The starting design was a helical minibinder aimed at a DUF3572 domain-containing protein from Shinella.

Target sequence: MKRQKETPAREDADATALSILGWLAGEPELLSRFLALTGVAPGEVRNAVNDHGFLAGLVDFLMEHEPTLLAFSAATGIQPEAVVHAHAVLSGPHGGGDF

Starting design: PLNYYYYLKPLEKYRKELEKPPSPPKPNSLEGLIPRMAWFAIMALEIAMVFREKGLERLARRAEEALERYLRIIESA

Here is the predicted structure of the unmutated complex.
Amino acid sequence: MKRQKETPAREDADATALSILGWLAGEPELLSRFLALTGVAPGEVRNAVNDHGFLAGLVDFLMEHEPTLLAFSAATGIQPEAVVHAHAVLSGPHGGGDF
Amino acid sequence: PLNYYYYLKPLEKYRKELEKPPSPPKPNSLEGLIPRMAWFAIMALEIAMVFREKGLERLARRAEEALERYLRIIESA
Repeated sequence: MKRQKETPAREDADATALSILGWLAGEPELLSRFLALTGVAPGEVRNAVNDHGFLAGLVDFLMEHEPTLLAFSAATGIQPEAVVHAHAVLSGPHGGGDF
Repeated sequence: PLNYYYYLKPLEKYRKELEKPPSPPKPNSLEGLIPRMAWFAIMALEIAMVFREKGLERLARRAEEALERYLRIIESA
């Protein structure tokens, strides 16, 4: 089970990533671009939202495009600092992150 | 809660196309507008259902609003 290591920082980062997904659901142009990077089909969404790489990818997608990050922040009220923090948490030294 | 079954009826004739999409459609393309919007509608529906299972009601509602917008486009075509 993957519940043995859920810190408050990780829970906040996951929530931020899921908020990005919820926002992308209504942004066809951006959603298409993100999904082309991952290849996730609708039937795969349930498993993808529990996948560390998918969640990290959502945050990375915004971090790579400042105008997209700002549009997300304006639409959701989530401050860019929260996305930056989620990026640090999800792209940390473990998993698939580089040094 | 939305009546998801009512909104799924216009999408059933695209079921085979939605089962194995080779890639997400480009949003700026008019090629295959209805199958394209159906793909986004099903994606939004799956996202909304997953958010409800997680208890994320506000996020589920955001995805449902997107779903409704896509279905309106399909209905007007």

The binder's second helix supplied most of the interface. Its Trp39, Phe40, Ile42, Met43, Ile47, Val50 and Phe51 covered a largely nonpolar target surface that included Leu18, Leu21, Pro28, Leu31, Leu35, Pro42, Val45 and Val49. At the helix's end, Glu53 formed a salt bridge with target Arg46, and Lys54 hydrogen-bonded to target Asn50. The third helix lay along target residues 18 to 28, and a proline-rich binder loop reached target Glu29, Ser32 and Leu35.

All structures and effects here were computed, with no laboratory measurement behind them. Each mutant was compared with the template, the best design up to that point.

## Mutant 1: positions 24 and 46

Changing Pro24 to Tyr and Glu46 to Pro had a negative predicted effect. Binder Pro24 had rested against target Ser32 and Leu35, whereas the tyrosine only brushed Glu29 and Arg33. Position 46 kept target Val45 but lost Pro42. Proline lacks the backbone NH that a helix needs, so it may also have strained the second helix.

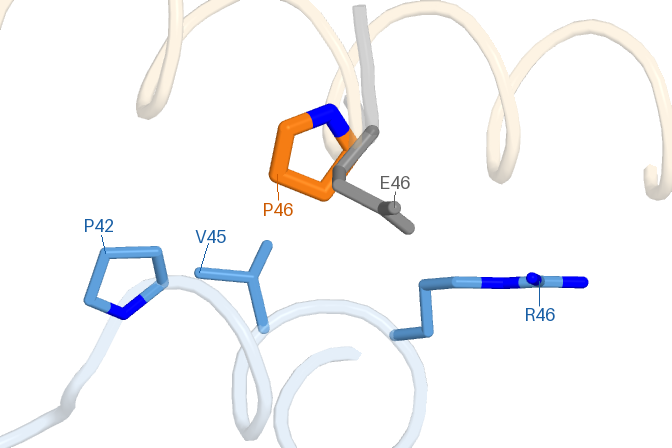
Glu46 to Pro near target Pro42, Val45 and Arg46, with the old side chain in gray, the new one in orange and target residues in blue. Only one of the repeated predictions is pictured each time, with dashes for its possible hydrogen bonds; a bond that most other predictions lack is treated as absent in the text.

## Mutant 2: positions 40 and 51

With Phe40 to Leu and Phe51 to Met, the predicted effect was neutral, and the template stayed. Leucine still met target Pro28 and Leu31, while methionine kept target Leu18 and Leu21 and lost Gly22. Nonpolar side chains with enough reach could apparently stand in for both rings.

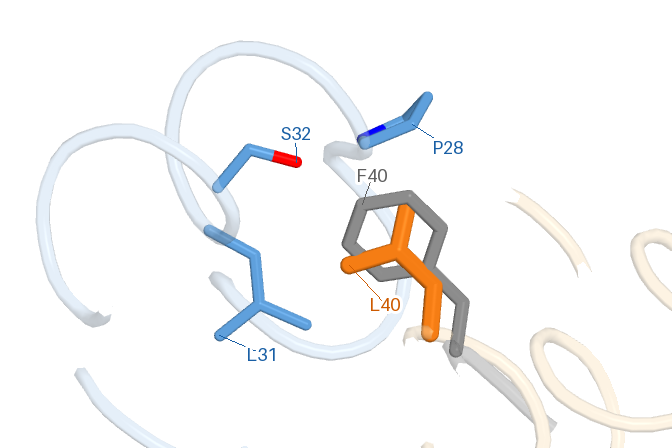
Phe40 to Leu beside target Pro28, Leu31 and Ser32.

## Mutant 3: positions 21 and 47

Pro21 to Leu with Ile47 to Thr gave a positive predicted effect and became the template. The smaller threonine kept target Leu21 but gave up Ala25. In the binder loop, the new leucine grazed target Ala41 and Pro42, which the proline had not reached. Nearby, binder Glu19 gained a backbone-to-backbone hydrogen bond with target Gly43, and binder Pro22 met target Gly39. Removing a rigid proline may have let the loop settle, though neither substitution was tested alone.

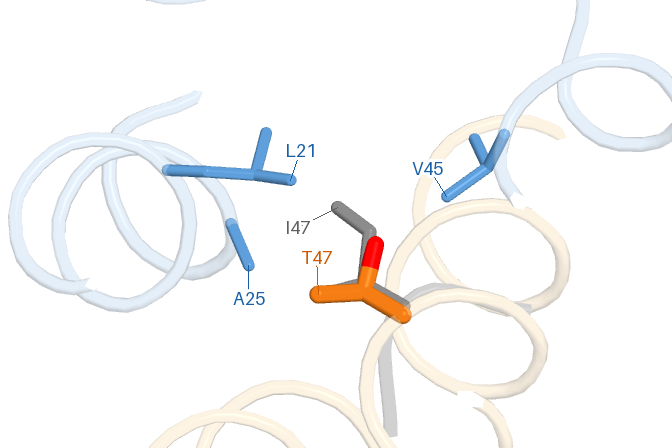
Ile47 to Thr with target Leu21, Ala25 and Val45.

## Mutant 4: positions 46 and 50

The predicted effect of Glu46 to Gln and Val50 to Gly was negative. Glutamine moved from target Pro42 to Gly43 and Arg46, hydrogen-bonding to the arginine's backbone. Binder Val50 had sat against target Arg46 and Val49, which glycine hardly reached. Glycine also favors a helix poorly, making it the likelier cause.

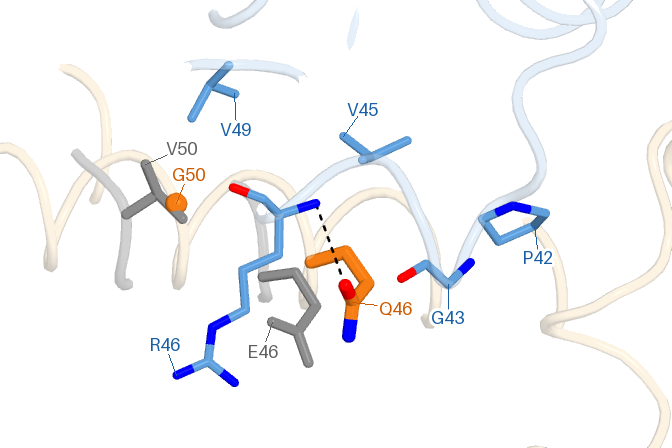
Glu46 to Gln and Val50 to Gly with target Pro42, Gly43, Val45, Arg46 and Val49.

## Mutant 5: positions 40 and 50

Phe40 to Tyr, paired with Val50 to Gly, was negative in the prediction. Tyrosine kept target Pro28 and hydrogen-bonded to Glu29 but left Leu31. Glycine again all but vacated target Arg46 and Val49, and binder Ile42 and Met43 lost target Pro42. One new polar bond seemingly could not replace that nonpolar contact.

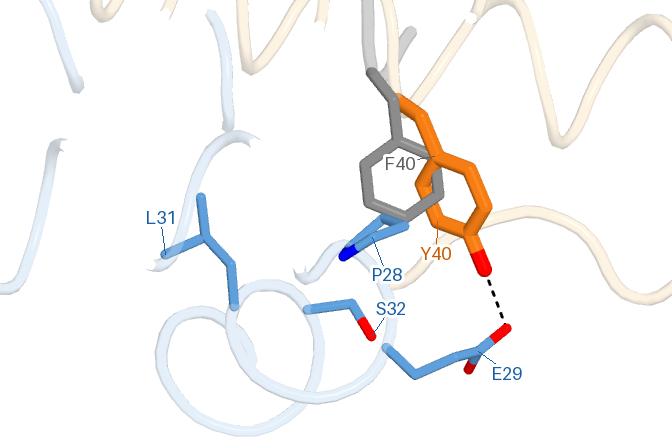
Phe40 to Tyr among target Pro28, Glu29, Leu31 and Ser32.

## Mutant 6: positions 39 and 51

Substituting Trp39 to Leu and Phe51 to Leu had a strongly negative predicted effect. The binder's tryptophan had spanned target Leu35 and Pro42, but leucine reached only Pro42. At position 51, leucine held target Leu18 and lost Leu21 and Gly22. The binder's backbone bond to target Gly43 also went. Both replacements were nonpolar, so inadequate reach or shape was the probable problem.

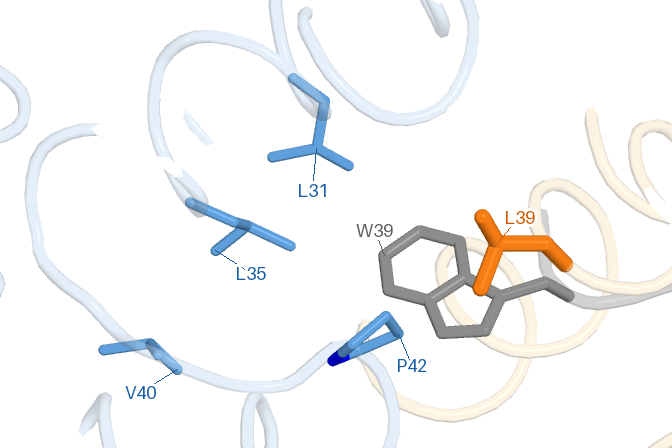
Trp39 to Leu near target Leu31, Leu35, Val40 and Pro42.

## Mutant 7: positions 8 and 46

For Leu8 to Glu and Glu46 to Gln, the predicted effect was positive, and this mutant became the template. Position 8, in the first helix, had no lasting contact with the target in either form. Glutamine lay against target Pro42 just as glutamate had, and binder Tyr70 gained side-chain contact with target Ala25. These small shifts did not clearly explain the gain, although a neutral amide may be easier to place against proline than a charge. The result also pointed to glycine as the liability in mutant 4.

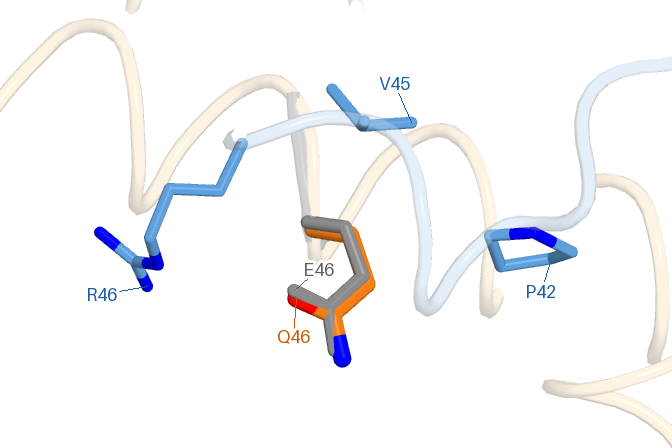
Glu46 to Gln beside target Pro42, Val45 and Arg46.

## Mutant 8: positions 47 and 51

Thr47 to Ile together with Phe51 to Trp produced a large negative predicted effect. Isoleucine regained target Ala25, while tryptophan kept target Leu18 and Leu21 but lost Gly22. Binder Val50 and Lys54 came off target Val49, and a salt bridge between binder Arg36 and target Glu29 broke. Two larger side chains around target Leu21 may have pushed the helix out of place.

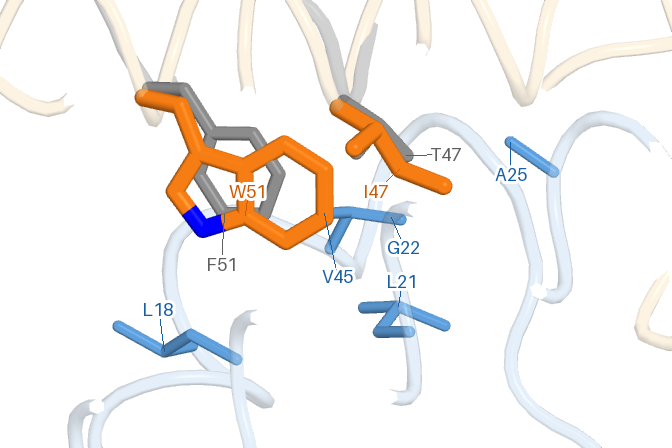
Phe51 to Trp and Thr47 to Ile with target Leu18, Leu21, Gly22, Ala25 and Val45.

## Mutant 9: positions 50 and 57

Val50 to Gly and Glu57 to Pro were predicted to have a negative effect. Position 57, in the third helix, stayed clear of the target before and after. Glycine once more gave up most of valine's contact with target Arg46 and Val49. All three mutants carrying it fell behind, suggesting that this site needed a side chain.

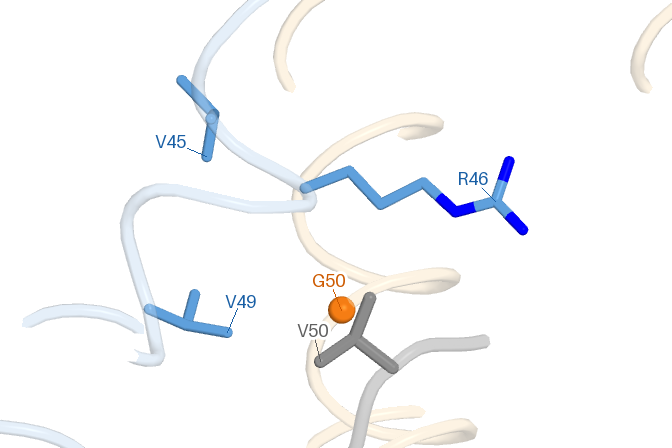
Val50 to Gly opposite target Val45, Arg46 and Val49.

## Mutant 10: positions 69 and 70

A strongly negative predicted effect followed Arg69 to Thr and Tyr70 to Arg. Binder Arg69 had only skimmed target Gly26, and threonine lost even that. Binder Tyr70 had lain against target Ala25 and Pro28 while hydrogen-bonding to the Ala25 backbone. Arginine kept only Pro28, probably because a flexible, charged chain could not reproduce the placement of ring and hydroxyl.

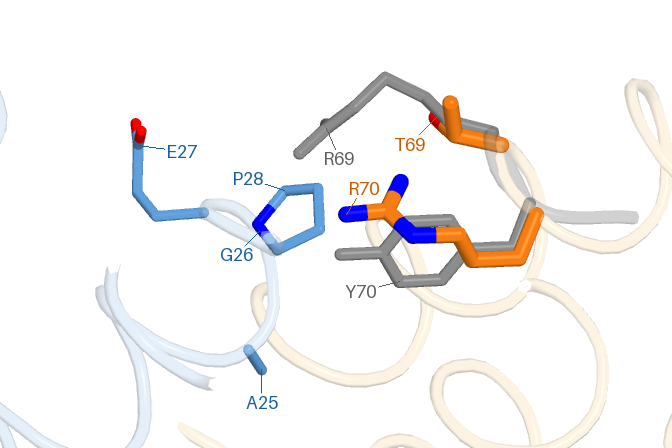
Tyr70 to Arg and Arg69 to Thr near target Ala25, Gly26, Glu27 and Pro28.

## Mutant 11: positions 40 and 51

Combining Phe40 to Tyr with Phe51 to Leu made the predicted effect sharply negative. Tyrosine traded target Pro28 and Leu31 for a hydrogen bond to Ser32. Leucine lost target Leu21 and scarcely reached Leu18 and Gly22. Mutant 2 had changed the same positions while keeping both nonpolar patches covered, which may explain the difference.

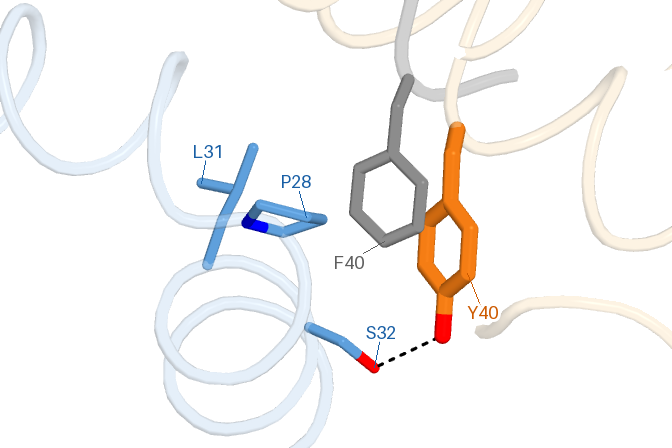
Phe40 to Tyr with target Pro28, Leu31 and Ser32.

## Mutant 12: positions 18 and 59

Leu18 to Gln and Leu59 to Lys had a large negative predicted effect. No reliable arrangement of the complex emerged, so the new contacts were unknown. In the template, binder Leu18 had lightly touched target Pro42, and binder Leu59 had covered target Leu18 and Ser19. Polar replacements could have disturbed either the interface or the binder's own fold.

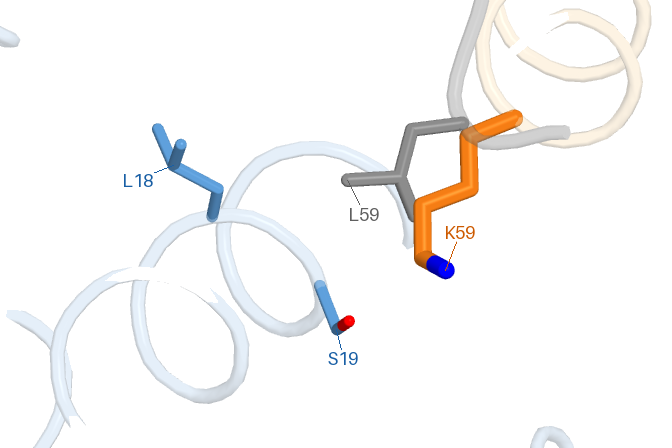
Leu59 to Lys with target Leu18 and Ser19.

## Mutant 13: positions 42 and 43

The prediction for Ile42 to Gln and Met43 to Gly was strongly negative. Glutamine preserved the contact with target Pro42. Binder Met43 had lain across target Pro42 and Val45, whereas glycine made only a faint contact with Pro42. The binder's backbone bond to target Gly43 disappeared too. Removing the methionine probably left a gap in the middle of the interface.

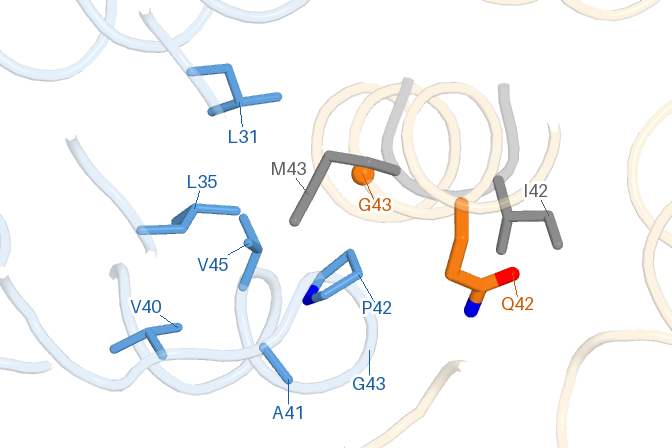
Met43 to Gly and Ile42 to Gln with target Leu31, Leu35, Val40, Ala41, Pro42, Gly43 and Val45.

## Mutant 14: positions 44 and 70

With Ala44 to Ser and Tyr70 to Thr, the predicted effect was heavily negative. Serine turned alanine's slight contact with target Ala25 into a hydrogen bond to its backbone. Threonine, however, lost everything tyrosine had done at target Ala25 and Pro28. Supplying the hydrogen bond from elsewhere apparently did not make up for the missing ring.

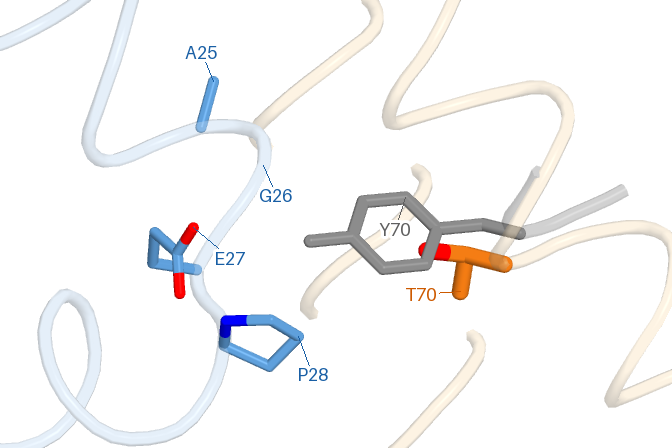
Tyr70 to Thr near target Ala25, Gly26, Glu27 and Pro28.

## Mutant 15: positions 53 and 66

Glu53 to Arg plus Ala66 to Tyr gave a strongly negative predicted effect. The binder's salt bridge with target Arg46 became a close pairing of positive charges. Tyrosine pressed against target Ala25 and Gly26, which alanine had just grazed, while binder Phe51, Leu59 and Arg62 lost target Leu21, Leu18 and Gly22, respectively. Repulsion, crowding or both could have been responsible.

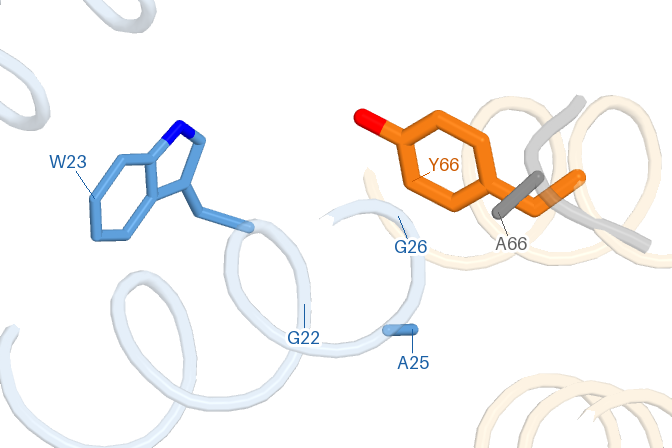
Ala66 to Tyr beside target Gly22, Trp23, Ala25 and Gly26.

## Mutant 16: positions 19 and 40

The pair Glu19 to Ala and Phe40 to Tyr had a large negative predicted effect. Alanine kept the bond to target Gly43, which used only backbone atoms. Tyrosine retained target Pro28 and Leu31 and added a hydrogen bond to the Pro28 backbone. The salt bridge from binder Arg36 to target Glu29 was lost, but the contacts did not readily explain so large a drop.

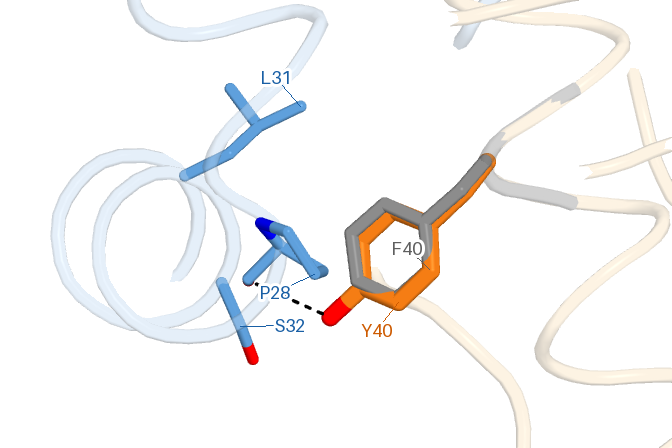
Phe40 to Tyr next to target Pro28, Leu31 and Ser32.

## Mutant 17: positions 62 and 70

For Arg62 to Val and Tyr70 to Leu, the predicted effect was strongly negative, and the binder sat differently on the target. Binder Arg62 had stretched over target Gly22 and Trp23 to hydrogen-bond with the Ala75 backbone, whereas valine met only target Leu18. Leucine at position 70 kept target Ala25 but lost Pro28 and the hydrogen bond. Losing both anchors plausibly let the third helix slide.

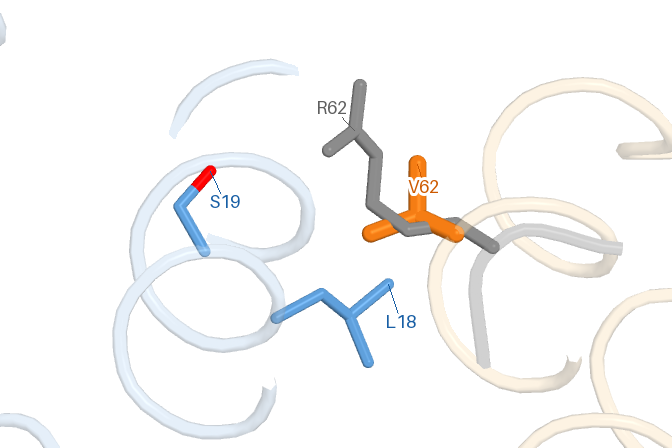
Arg62 to Val near target Leu18 and Ser19, with the template superimposed on the mutant's pose.

## Mutant 18: positions 63 and 66

Ala63 to Ile with Ala66 to Gly came out strongly negative in the prediction. Isoleucine made new contacts with target Gly22 and Ala25, while glycine lost alanine's light touch on target Ala25 and Gly26. Binder Leu59 left target Leu18, and binder Phe40 left target Leu31. Extra bulk may have shifted the third helix, or glycine may have loosened it.

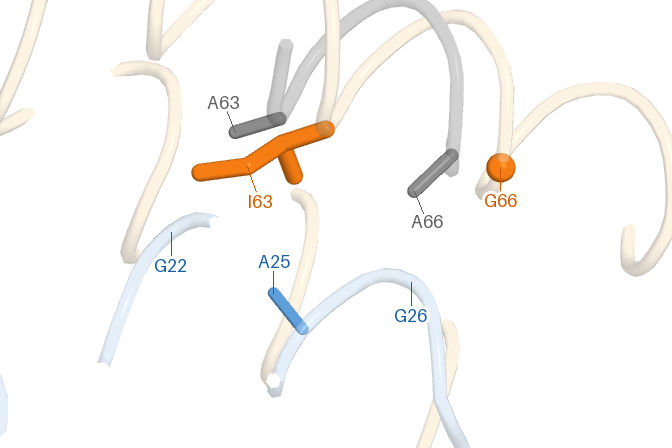
Ala63 to Ile and Ala66 to Gly with target Gly22, Ala25 and Gly26.

## Mutant 19: positions 42 and 54

Changing Ile42 to Val and Lys54 to Glu had a large negative predicted effect. The mutant could not be placed on the target with any certainty. In the template, binder Ile42 had met target Pro42, and binder Lys54 had lain along target Val49 and hydrogen-bonded to Asn50. Reversing the lysine's charge was the more drastic substitution, but its share of the loss was not isolated.

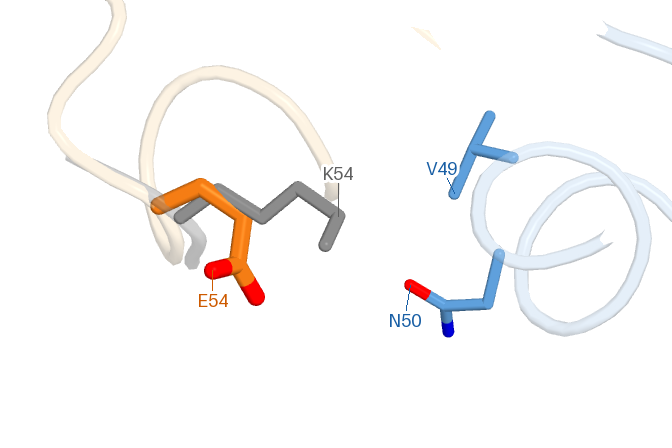
Lys54 to Glu near target Val49 and Asn50, with the mutant superimposed on the template's pose.

## The final design

Mutant 7 was the best overall, carrying Leu8 to Glu, Pro21 to Leu, Glu46 to Gln and Ile47 to Thr. The predicted effect relative to the start was strongly positive, and its interface was modelled with confidence.

Final sequence: PLNYYYYEKPLEKYRKELEKLPSPPKPNSLEGLIPRMAWFAIMALQTAMVFREKGLERLARRAEEALERYLRIIESA

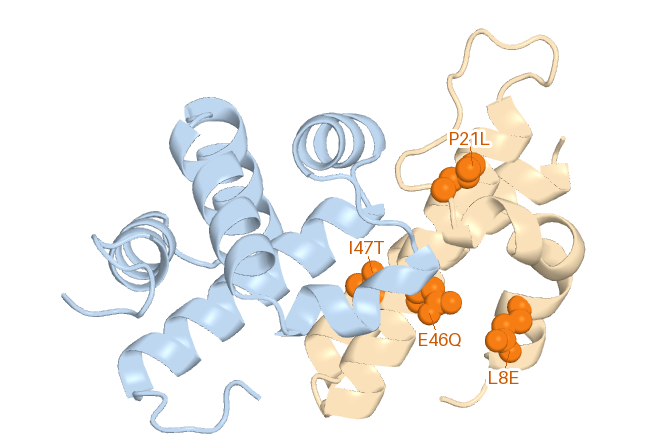
The final complex, with the target in pale blue, the binder in pale orange and the side chains that differ from the start as orange spheres.

## What the target wants from a binder

Because substitutions came in pairs, preferences at single positions remained inferences. The predictions favored nonpolar coverage from the binder's second helix: Trp39 across target Leu35 and Pro42, Met43 over Pro42 and Val45, and Val50 against Arg46 and Val49. Binder position 40 suited Phe or Leu against target Pro28 and Leu31, and position 51 suited Phe or Met against target Leu18 and Leu21. Along the third helix, they favored Leu59 over target Leu18, a long Arg62 reaching the target's Ala75 backbone, alanines at 63 and 66, and Tyr70 at target Ala25 and Pro28.

At the edges, the favored design paired binder Glu53 with target Arg46, Lys54 with Asn50, and Arg36 with Glu29. Its loop lay close enough for backbone bonds to target Val40 and Gly43, and it had modest, neutral side chains at binder positions 46 and 47.

The predictions disfavored mutants with glycine or proline in the second helix, tyrosine at 40, leucine or tryptophan at 51, reversed charges at 53 or 54, added bulk at 63 or 66, or any tested replacement of Tyr70. New side-chain hydrogen bonds did not rescue mutants that had given up nonpolar contact.